Engineer: Our target is an endopeptidase from Cloacibacillus, possibly just one domain of it, and the binder is a 71-residue minibinder.

Target sequence: MKNNEEYRKEIAEKNRQRREEEINDLRAVLSSVSGRRFIWRLLERGGVFRSSFNAESDSYTAFNEGRRNLGLLVLNDILEADLDAFTLMQEEAKVQADLAKQEKS

Starting binder: DEEEREAAELEAKLIKTAEVLRKMRRQGMLSAEDAKEVLYYQADRYAARVGDGEVVSQLYETVDALLASDQ

Computed backbone of the complex, before any changes:
């Protein structure tokens, strides 16, 4: 009969395997430019980056909090999966913003 | 011994995550409360994958220490 420590370790291992698959899926998405751009748009649309929120109507609601919370969970997933990919996403977003400024002038 | 190595690995990951979150806060991209939520989400996920209650307790102590040092 397994003791409590053995049962806890078995559950933890199943959780570890499941999370590894989830993380590998995310790493695959983050390995391409289009994948990184897609995820970045989700973070922006979720309101994770407060500076990207329009103040046009800032009625604070449970819906907006829930949408933001999902974005924060996605941010956490990225940081767990590949910190370097997140840095690259920030640099890519900055390059796109700089290019848009040059086109305007 | 295995537990000590596991705890050190997860602590190192939390520290690196906290550094990235700290930079985002300085850039104005996240509030302190948002950074706190993200760090606790990571600790929660590590806790679900750890079979040792002492390692779980240490994860949350690490998060609390990291958040206190940000003040």
């Amino acid at each position: 009969m397994k003791n409590n420590e053995e049962y806890r370790k078995e559950i933890a291992e199943k959780n570890r395997q499941r999370r590894e698959e989830e993380i590998n899926d995310l790493r695959a998405v983050l390995s391409s430019v289009s994948g990184r751009r897609f995820i970045w748009r989700l973070l922006e649309r979720g309101g994770v980056f407060r500076s990207s929120f329009n103040a046009e109507s800032d009625s604070y609601t449970a819906f907006n909090e829930g949408r933001r919370n999902l974005g924060l969970l996605v941010l956490n997933d990225i940081l767990e999966a590949d910190l370097d990919a997140f840095t690259l996403m920030q640099e890519e977003a900055k390059v796109q913003a700089d290019l848009a400024k040059q086109e305007k002038s | 011994d295995e537990e000590e190595r596991e705890a050190a690995e997860l602590e190192a990951k939390l520290i690196k995550t906290a550094e990235v979150l700290r930079k985002m806060r300085r850039q104005g991209m996240l509030s302190a409360e948002d950074a706190k939520e993200v760090l606790y989400y990571q600790a929660d996920r590590y806790a679900a994958r750890v079979g040792d209650g002492e390692v779980v307790s240490q994860l949350y102590e690490t998060v609390d220490a990291l958040l206190a040092s940000d003040q």

Where do they meet?

Analyst: On a mostly helical surface. Binder helix 1 covers the target's hydrophobic Leu79, Leu83 and Phe86, and the following loop lies against target Phe49 and Arg50. Helix 2 runs across target Leu72 and Asn76 toward Arg16 and Arg19. All the structures and binding effects we discuss are computed, not measured. Each mutant is compared with the reference, the best design so far.

Engineer: Does changing binder Glu37 to Arg gain or lose affinity?

Analyst: It gains predicted affinity and becomes the reference. Glu37, in helix 2, only grazes target Asn69 and Leu72. Arginine rests against Leu72 and forms a salt bridge with target Glu65. That pairing probably outweighs the cost of bringing a positive charge near target Arg68.

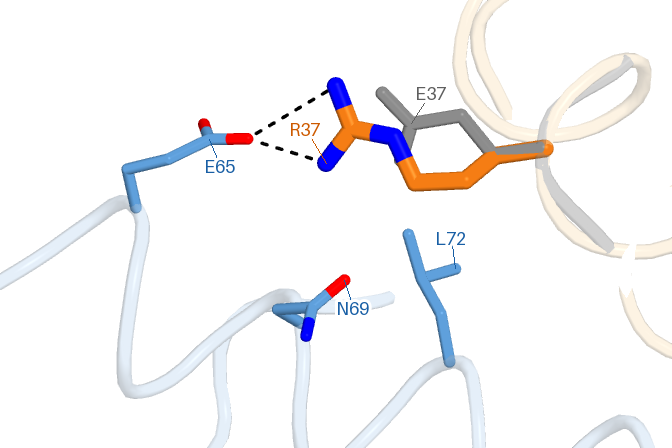
Glu37 to Arg, with the old side chain gray, the new one orange, and target Glu65, Asn69 and Leu72 blue. These views use one predicted model apiece and draw its polar contacts as dashes; some don't hold up in repeat predictions, and the text doesn't count them.

Engineer: What is the verdict on Met24 to Tyr with Ala48 to Ile: tighter, looser or the same?

Analyst: Looser, by prediction. Met24, in helix 1, nestles among target Phe49, Leu75 and Phe86. Tyrosine keeps only Phe86 and adds a hydrogen bond to target Thr87. Binder position 48 retains its backbone hydrogen bond to target Asn15. A rigid ring may fit the hydrophobic patch less well than flexible methionine, but either substitution could be responsible.

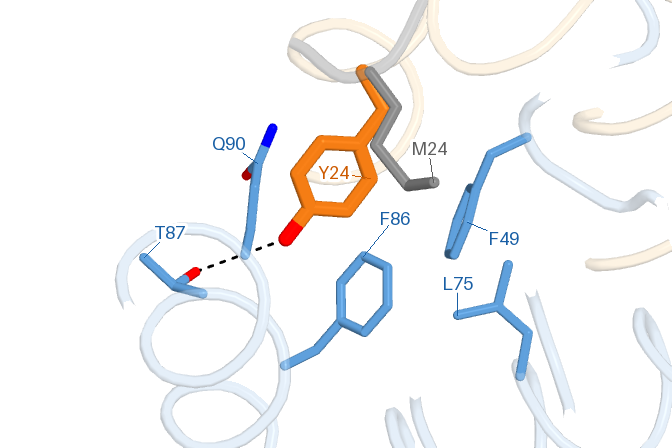
Met24 to Tyr beside target Phe49, Leu75, Phe86 and Thr87.

Engineer: Is the Ser31 to Pro mutant a poorer, better or equivalent binder?

Analyst: An equivalent one in the model, so serine stays. This loop serine has no lasting contact with the target, whereas proline leans on target Arg50. Elsewhere, binder Gln27 loses its hydrogen bond to target Gln90.

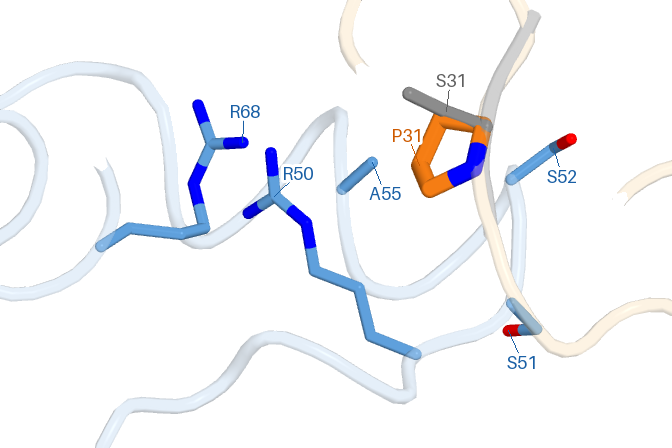
Ser31 to Pro near target Arg50, Ser51 and Ser52.

Engineer: How does Asp34 to Met affect binding strength?

Analyst: Predicted strength is essentially unaffected, and the reference stands. Asp34, in helix 2, makes a salt bridge with target Arg68 and touches Leu72. Methionine lies against both and also reaches target Val48, so nonpolar contact plausibly makes up for the lost charge pair.

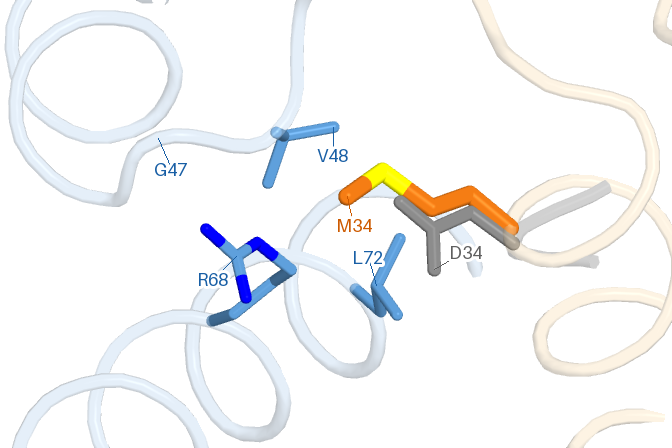
Asp34 to Met with target Val48, Arg68 and Leu72.

Engineer: Does Leu30 to Lys, together with Arg49 to Lys, gain or lose affinity?

Analyst: It loses a great deal of predicted affinity. In the reference, loop residue Leu30 contacts target Leu75, while Arg49 in helix 2 lies along target Arg16 and Arg19 and pairs with Glu80. The mutant cannot be placed reliably on the target, so its contacts are unknown. A charge at a hydrophobic contact could be costly, though this pair alone cannot show that.

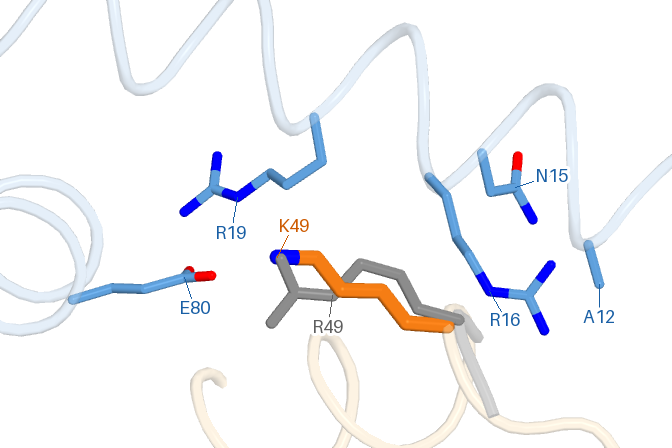
Arg49 to Lys, with the mutant overlaid on the earlier design's pose, near target Arg16, Arg19 and Glu80.

Engineer: Is binding tighter, looser or the same with Val38 to Ala?

Analyst: About the same, as computed, so valine stays. Val38, in helix 2, sits against target Leu72 and Asn76. Alanine gives up that packing but keeps the backbone hydrogen bond to Asn76. Binder Arg45 gains a hydrogen bond to the backbone of target Leu73, which may partly compensate.

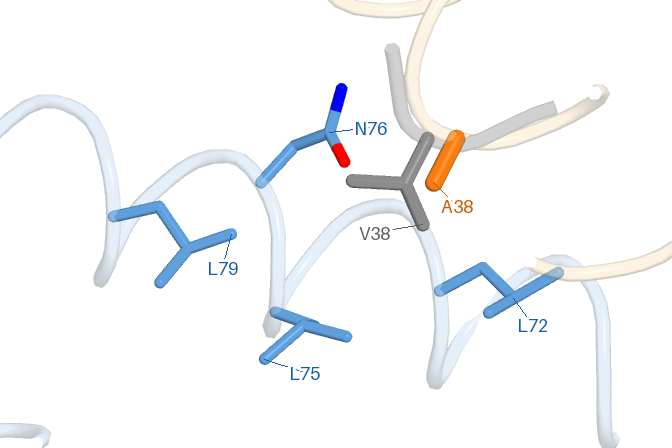
Val38 to Ala facing target Leu72, Leu75, Asn76 and Leu79.

Engineer: Do Arg37 to Tyr and Val38 to Met make a poorer binder or a better one?

Analyst: A poorer one, by prediction. Tyrosine touches target Leu72 and Leu73 but forfeits the salt bridge to Glu65. Methionine keeps valine's contacts and adds target Leu75, while binder Thr17 and Leu21 lose touch with target Leu79. The missing bridge or the altered helix 1 packing may be the cost; the two substitutions cannot be separated here.

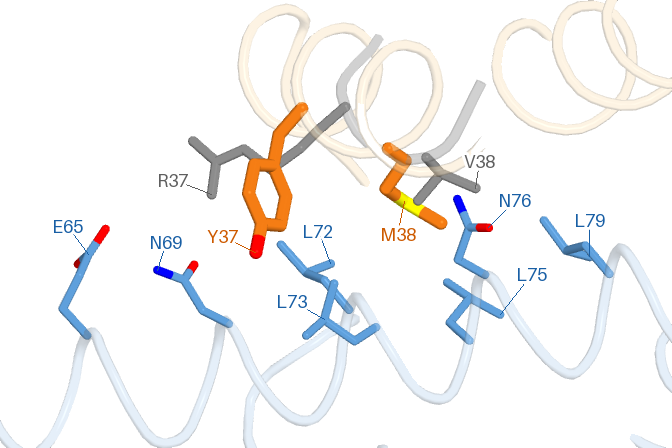
Arg37 to Tyr and Val38 to Met with target Glu65, Leu72, Leu73, Leu75 and Asn76.

Engineer: What does Thr17 to Asp do to binding strength?

Analyst: Modelled strength decreases. Thr17, in helix 1, rests on target Leu79, which aspartate hardly reaches. Aspartate lacks threonine's methyl group, and its charge is probably unwelcome beside a leucine, where it has less access to water.

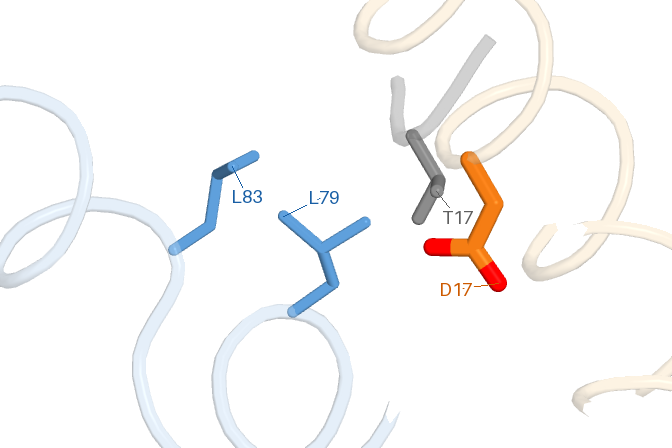
Thr17 to Asp beside target Leu79 and Leu83.

Engineer: Does Gln42 to His gain or lose affinity?

Analyst: It is predicted to lose affinity. Gln42, in helix 2, only brushes target Asn76 and Glu80, while histidine presses against both and against Leu79. New polar contacts appear elsewhere, but binder Thr17 and Leu21 come off Leu79. The ring may be gaining its contacts at the expense of helix 1.

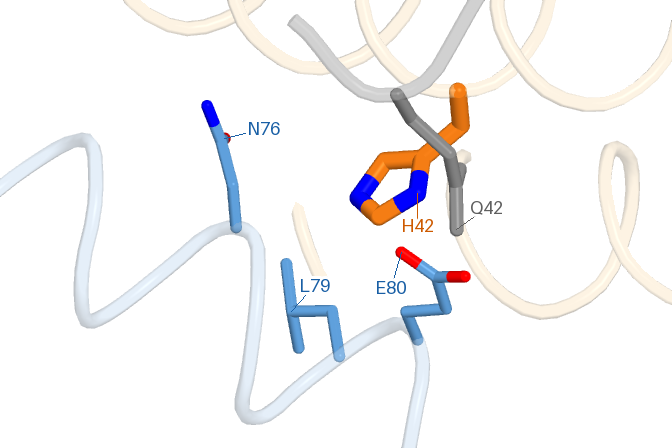
Gln42 to His with target Asn76, Leu79 and Glu80.

Engineer: And Arg49 to Leu: tighter, looser or the same?

Analyst: Much the same in the prediction, so it is not kept. Leucine preserves the packing against target Arg16 and Arg19 and the backbone hydrogen bond to Arg16, and also touches Asn15. It removes both the attraction to target Glu80 and the repulsion from Arg19, which may roughly cancel.

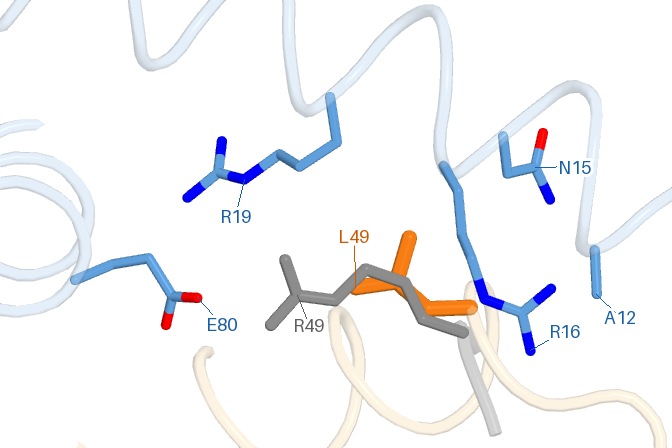
Arg49 to Leu among target Asn15, Arg16, Arg19 and Glu80.

Engineer: Is Arg49 to Lys on its own a poorer binder than the reference?

Analyst: No, it is predicted to be equivalent, and arginine stays. Lysine keeps the contacts with target Arg16 and Arg19 and the salt bridge to Glu80. This points to Leu30 to Lys as the likely source of the large loss when the two are combined.

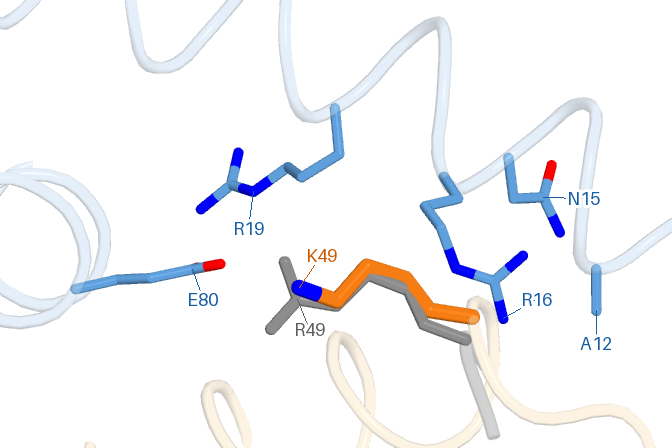
Arg49 to Lys beside target Arg16, Arg19 and Glu80.

Engineer: What is the impact of Leu30 to Ile with Arg49 to Gln?

Analyst: Predicted binding strength increases, and both join Arg37 in the reference. Isoleucine leaves target Leu75 and only skims Val48 and Phe49. Glutamine still lies along target Arg16 and Arg19, shedding both the like-charge contact and the Glu80 bridge. Binder Gln42 gains a hydrogen bond to target Asn76. These contacts do not clearly explain the gain, and neither substitution can be credited alone.

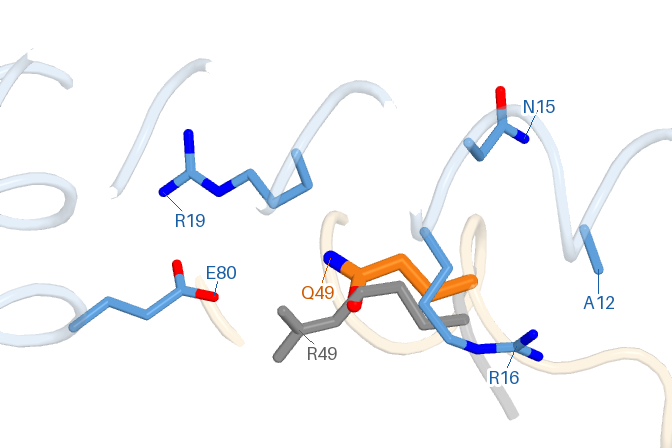
Arg49 to Gln with target Asn15, Arg16, Arg19 and Glu80.

Engineer: Does Tyr41 to Gln with Tyr46 to His gain or lose affinity?

Analyst: Neither; computed affinity is conserved, and both helix 2 tyrosines stay. Tyr41 spans target Leu72, Leu73 and Asn76, whereas glutamine keeps Leu73 and hydrogen-bonds to Asn69. Histidine largely gives up Tyr46's contact with target Glu80. Neither tyrosine appears essential.

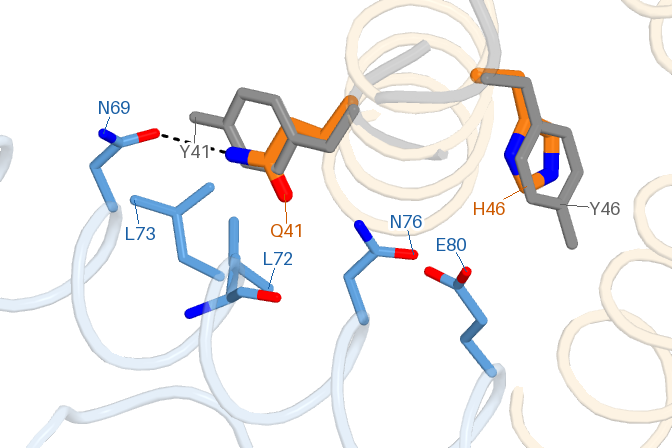
Tyr41 to Gln and Tyr46 to His with target Asn69, Leu72, Leu73, Asn76 and Glu80.

Engineer: What is the verdict on Arg45 to Gln?

Analyst: Tighter predicted binding, making this the reference. Arg45, in helix 2, has a salt bridge to target Asp77 and a hydrogen bond to Asn76, but it sits close to the positive Arg19. Glutamine surrenders both bonds and hydrogen-bonds to Arg19 while still resting against it. Turning repulsion into attraction seems worth that price. Binder Asp34 also picks up a salt bridge with target Arg50.

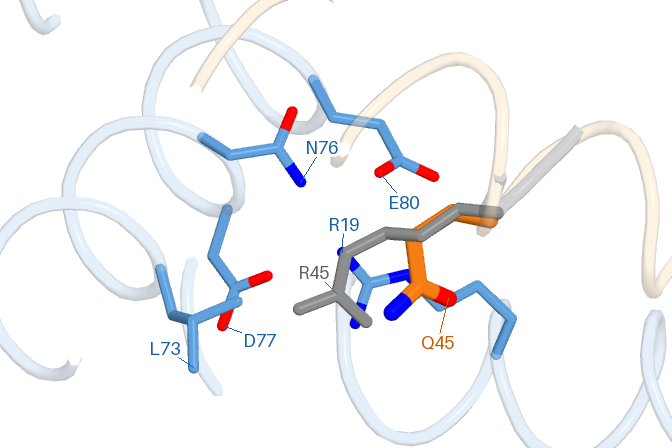
Arg45 to Gln near target Arg19, Asn76 and Asp77.

Engineer: Is the Ile30 to His mutant a poorer, better or equivalent binder?

Analyst: A far poorer one, by prediction. Isoleucine lightly touches target Val48 and Arg50, and histidine only grazes Arg50. Binder Asp34 loses its bridge to Arg50, but these changes hardly account for so large a drop. Given the lysine result, I infer that the loop may need an aliphatic residue here to hold its shape.

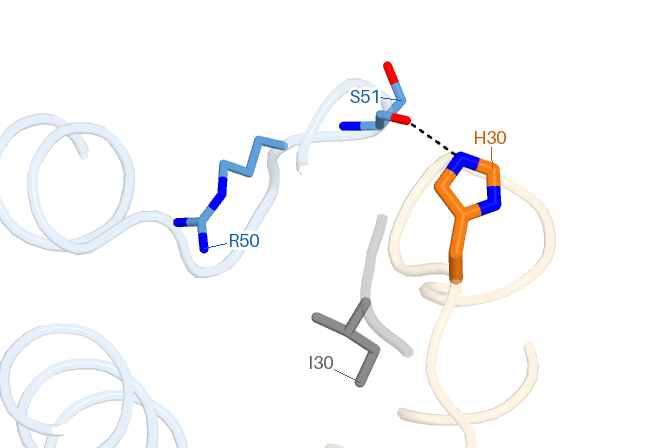
Ile30 to His, with the old binder overlaid on the new pose, beside target Arg50 and Ser51.

Engineer: How does Val38 to Ala affect binding strength in the present reference?

Analyst: Predicted strength decreases, so valine stays. Alanine again loses the packing against target Leu72 and Asn76. This time binder Gln42 also loses its hydrogen bonds to Asn76, and binder Asp34 its bridge to target Arg50. The earlier reference lacks those bonds, which may be why the same substitution is neutral there.

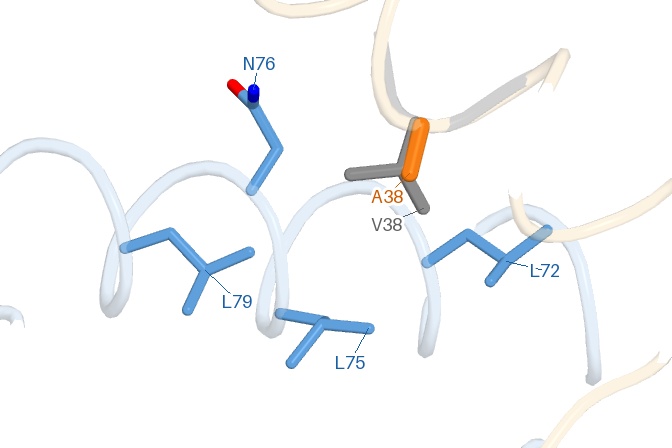
Val38 to Ala alongside target Leu72, Leu75, Asn76 and Leu79.

Engineer: Which design is best overall?

Analyst: The one carrying Leu30 to Ile, Glu37 to Arg, Arg45 to Gln and Arg49 to Gln. It is predicted to bind far better than the start, and its interface is modelled with confidence.

Final binder: DEEEREAAELEAKLIKTAEVLRKMRRQGMISAEDAKRVLYYQADQYAAQVGDGEVVSQLYETVDALLASDQ

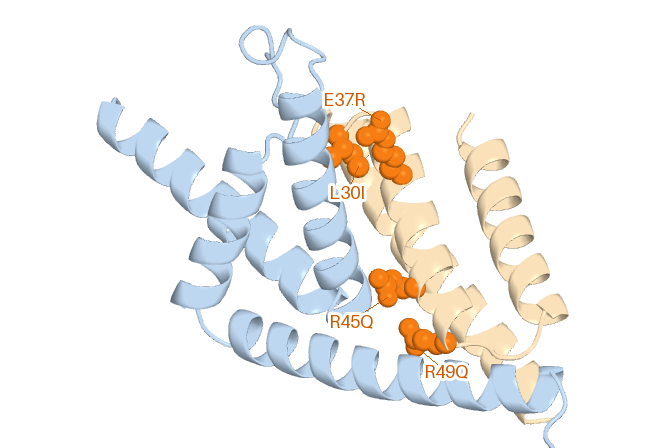
The final complex, with the target pale blue, the binder pale orange and the substituted side chains as orange spheres.

Engineer: What does this target want from a binder?

Analyst: The predictions favor nonpolar contact from binder Thr17, Val20, Leu21 and Met24 over target Leu79, Leu83 and Phe86. In the binder's loop, Met29 covers target Trp40 and Phe49, and position 30 does best as isoleucine or leucine.

Along helix 2, they favor arginine at 37 to reach target Glu65, valine at 38 against target Leu72 and Asn76, and glutamine at 42 to bond with Asn76. Beside target Arg19, neutral glutamine is preferred to arginine at 45. Position 49 is glutamine too, but tolerates leucine or lysine, and positions 31, 34, 41 and 46 also show some latitude.

They disfavor aspartate at 17, histidine at 30 or 42, probably lysine at 30, and alanine at 38 once the neighboring bonds are in place. Larger side chains that add contacts while pulling helix 1 residues off target Leu79 also appear best avoided.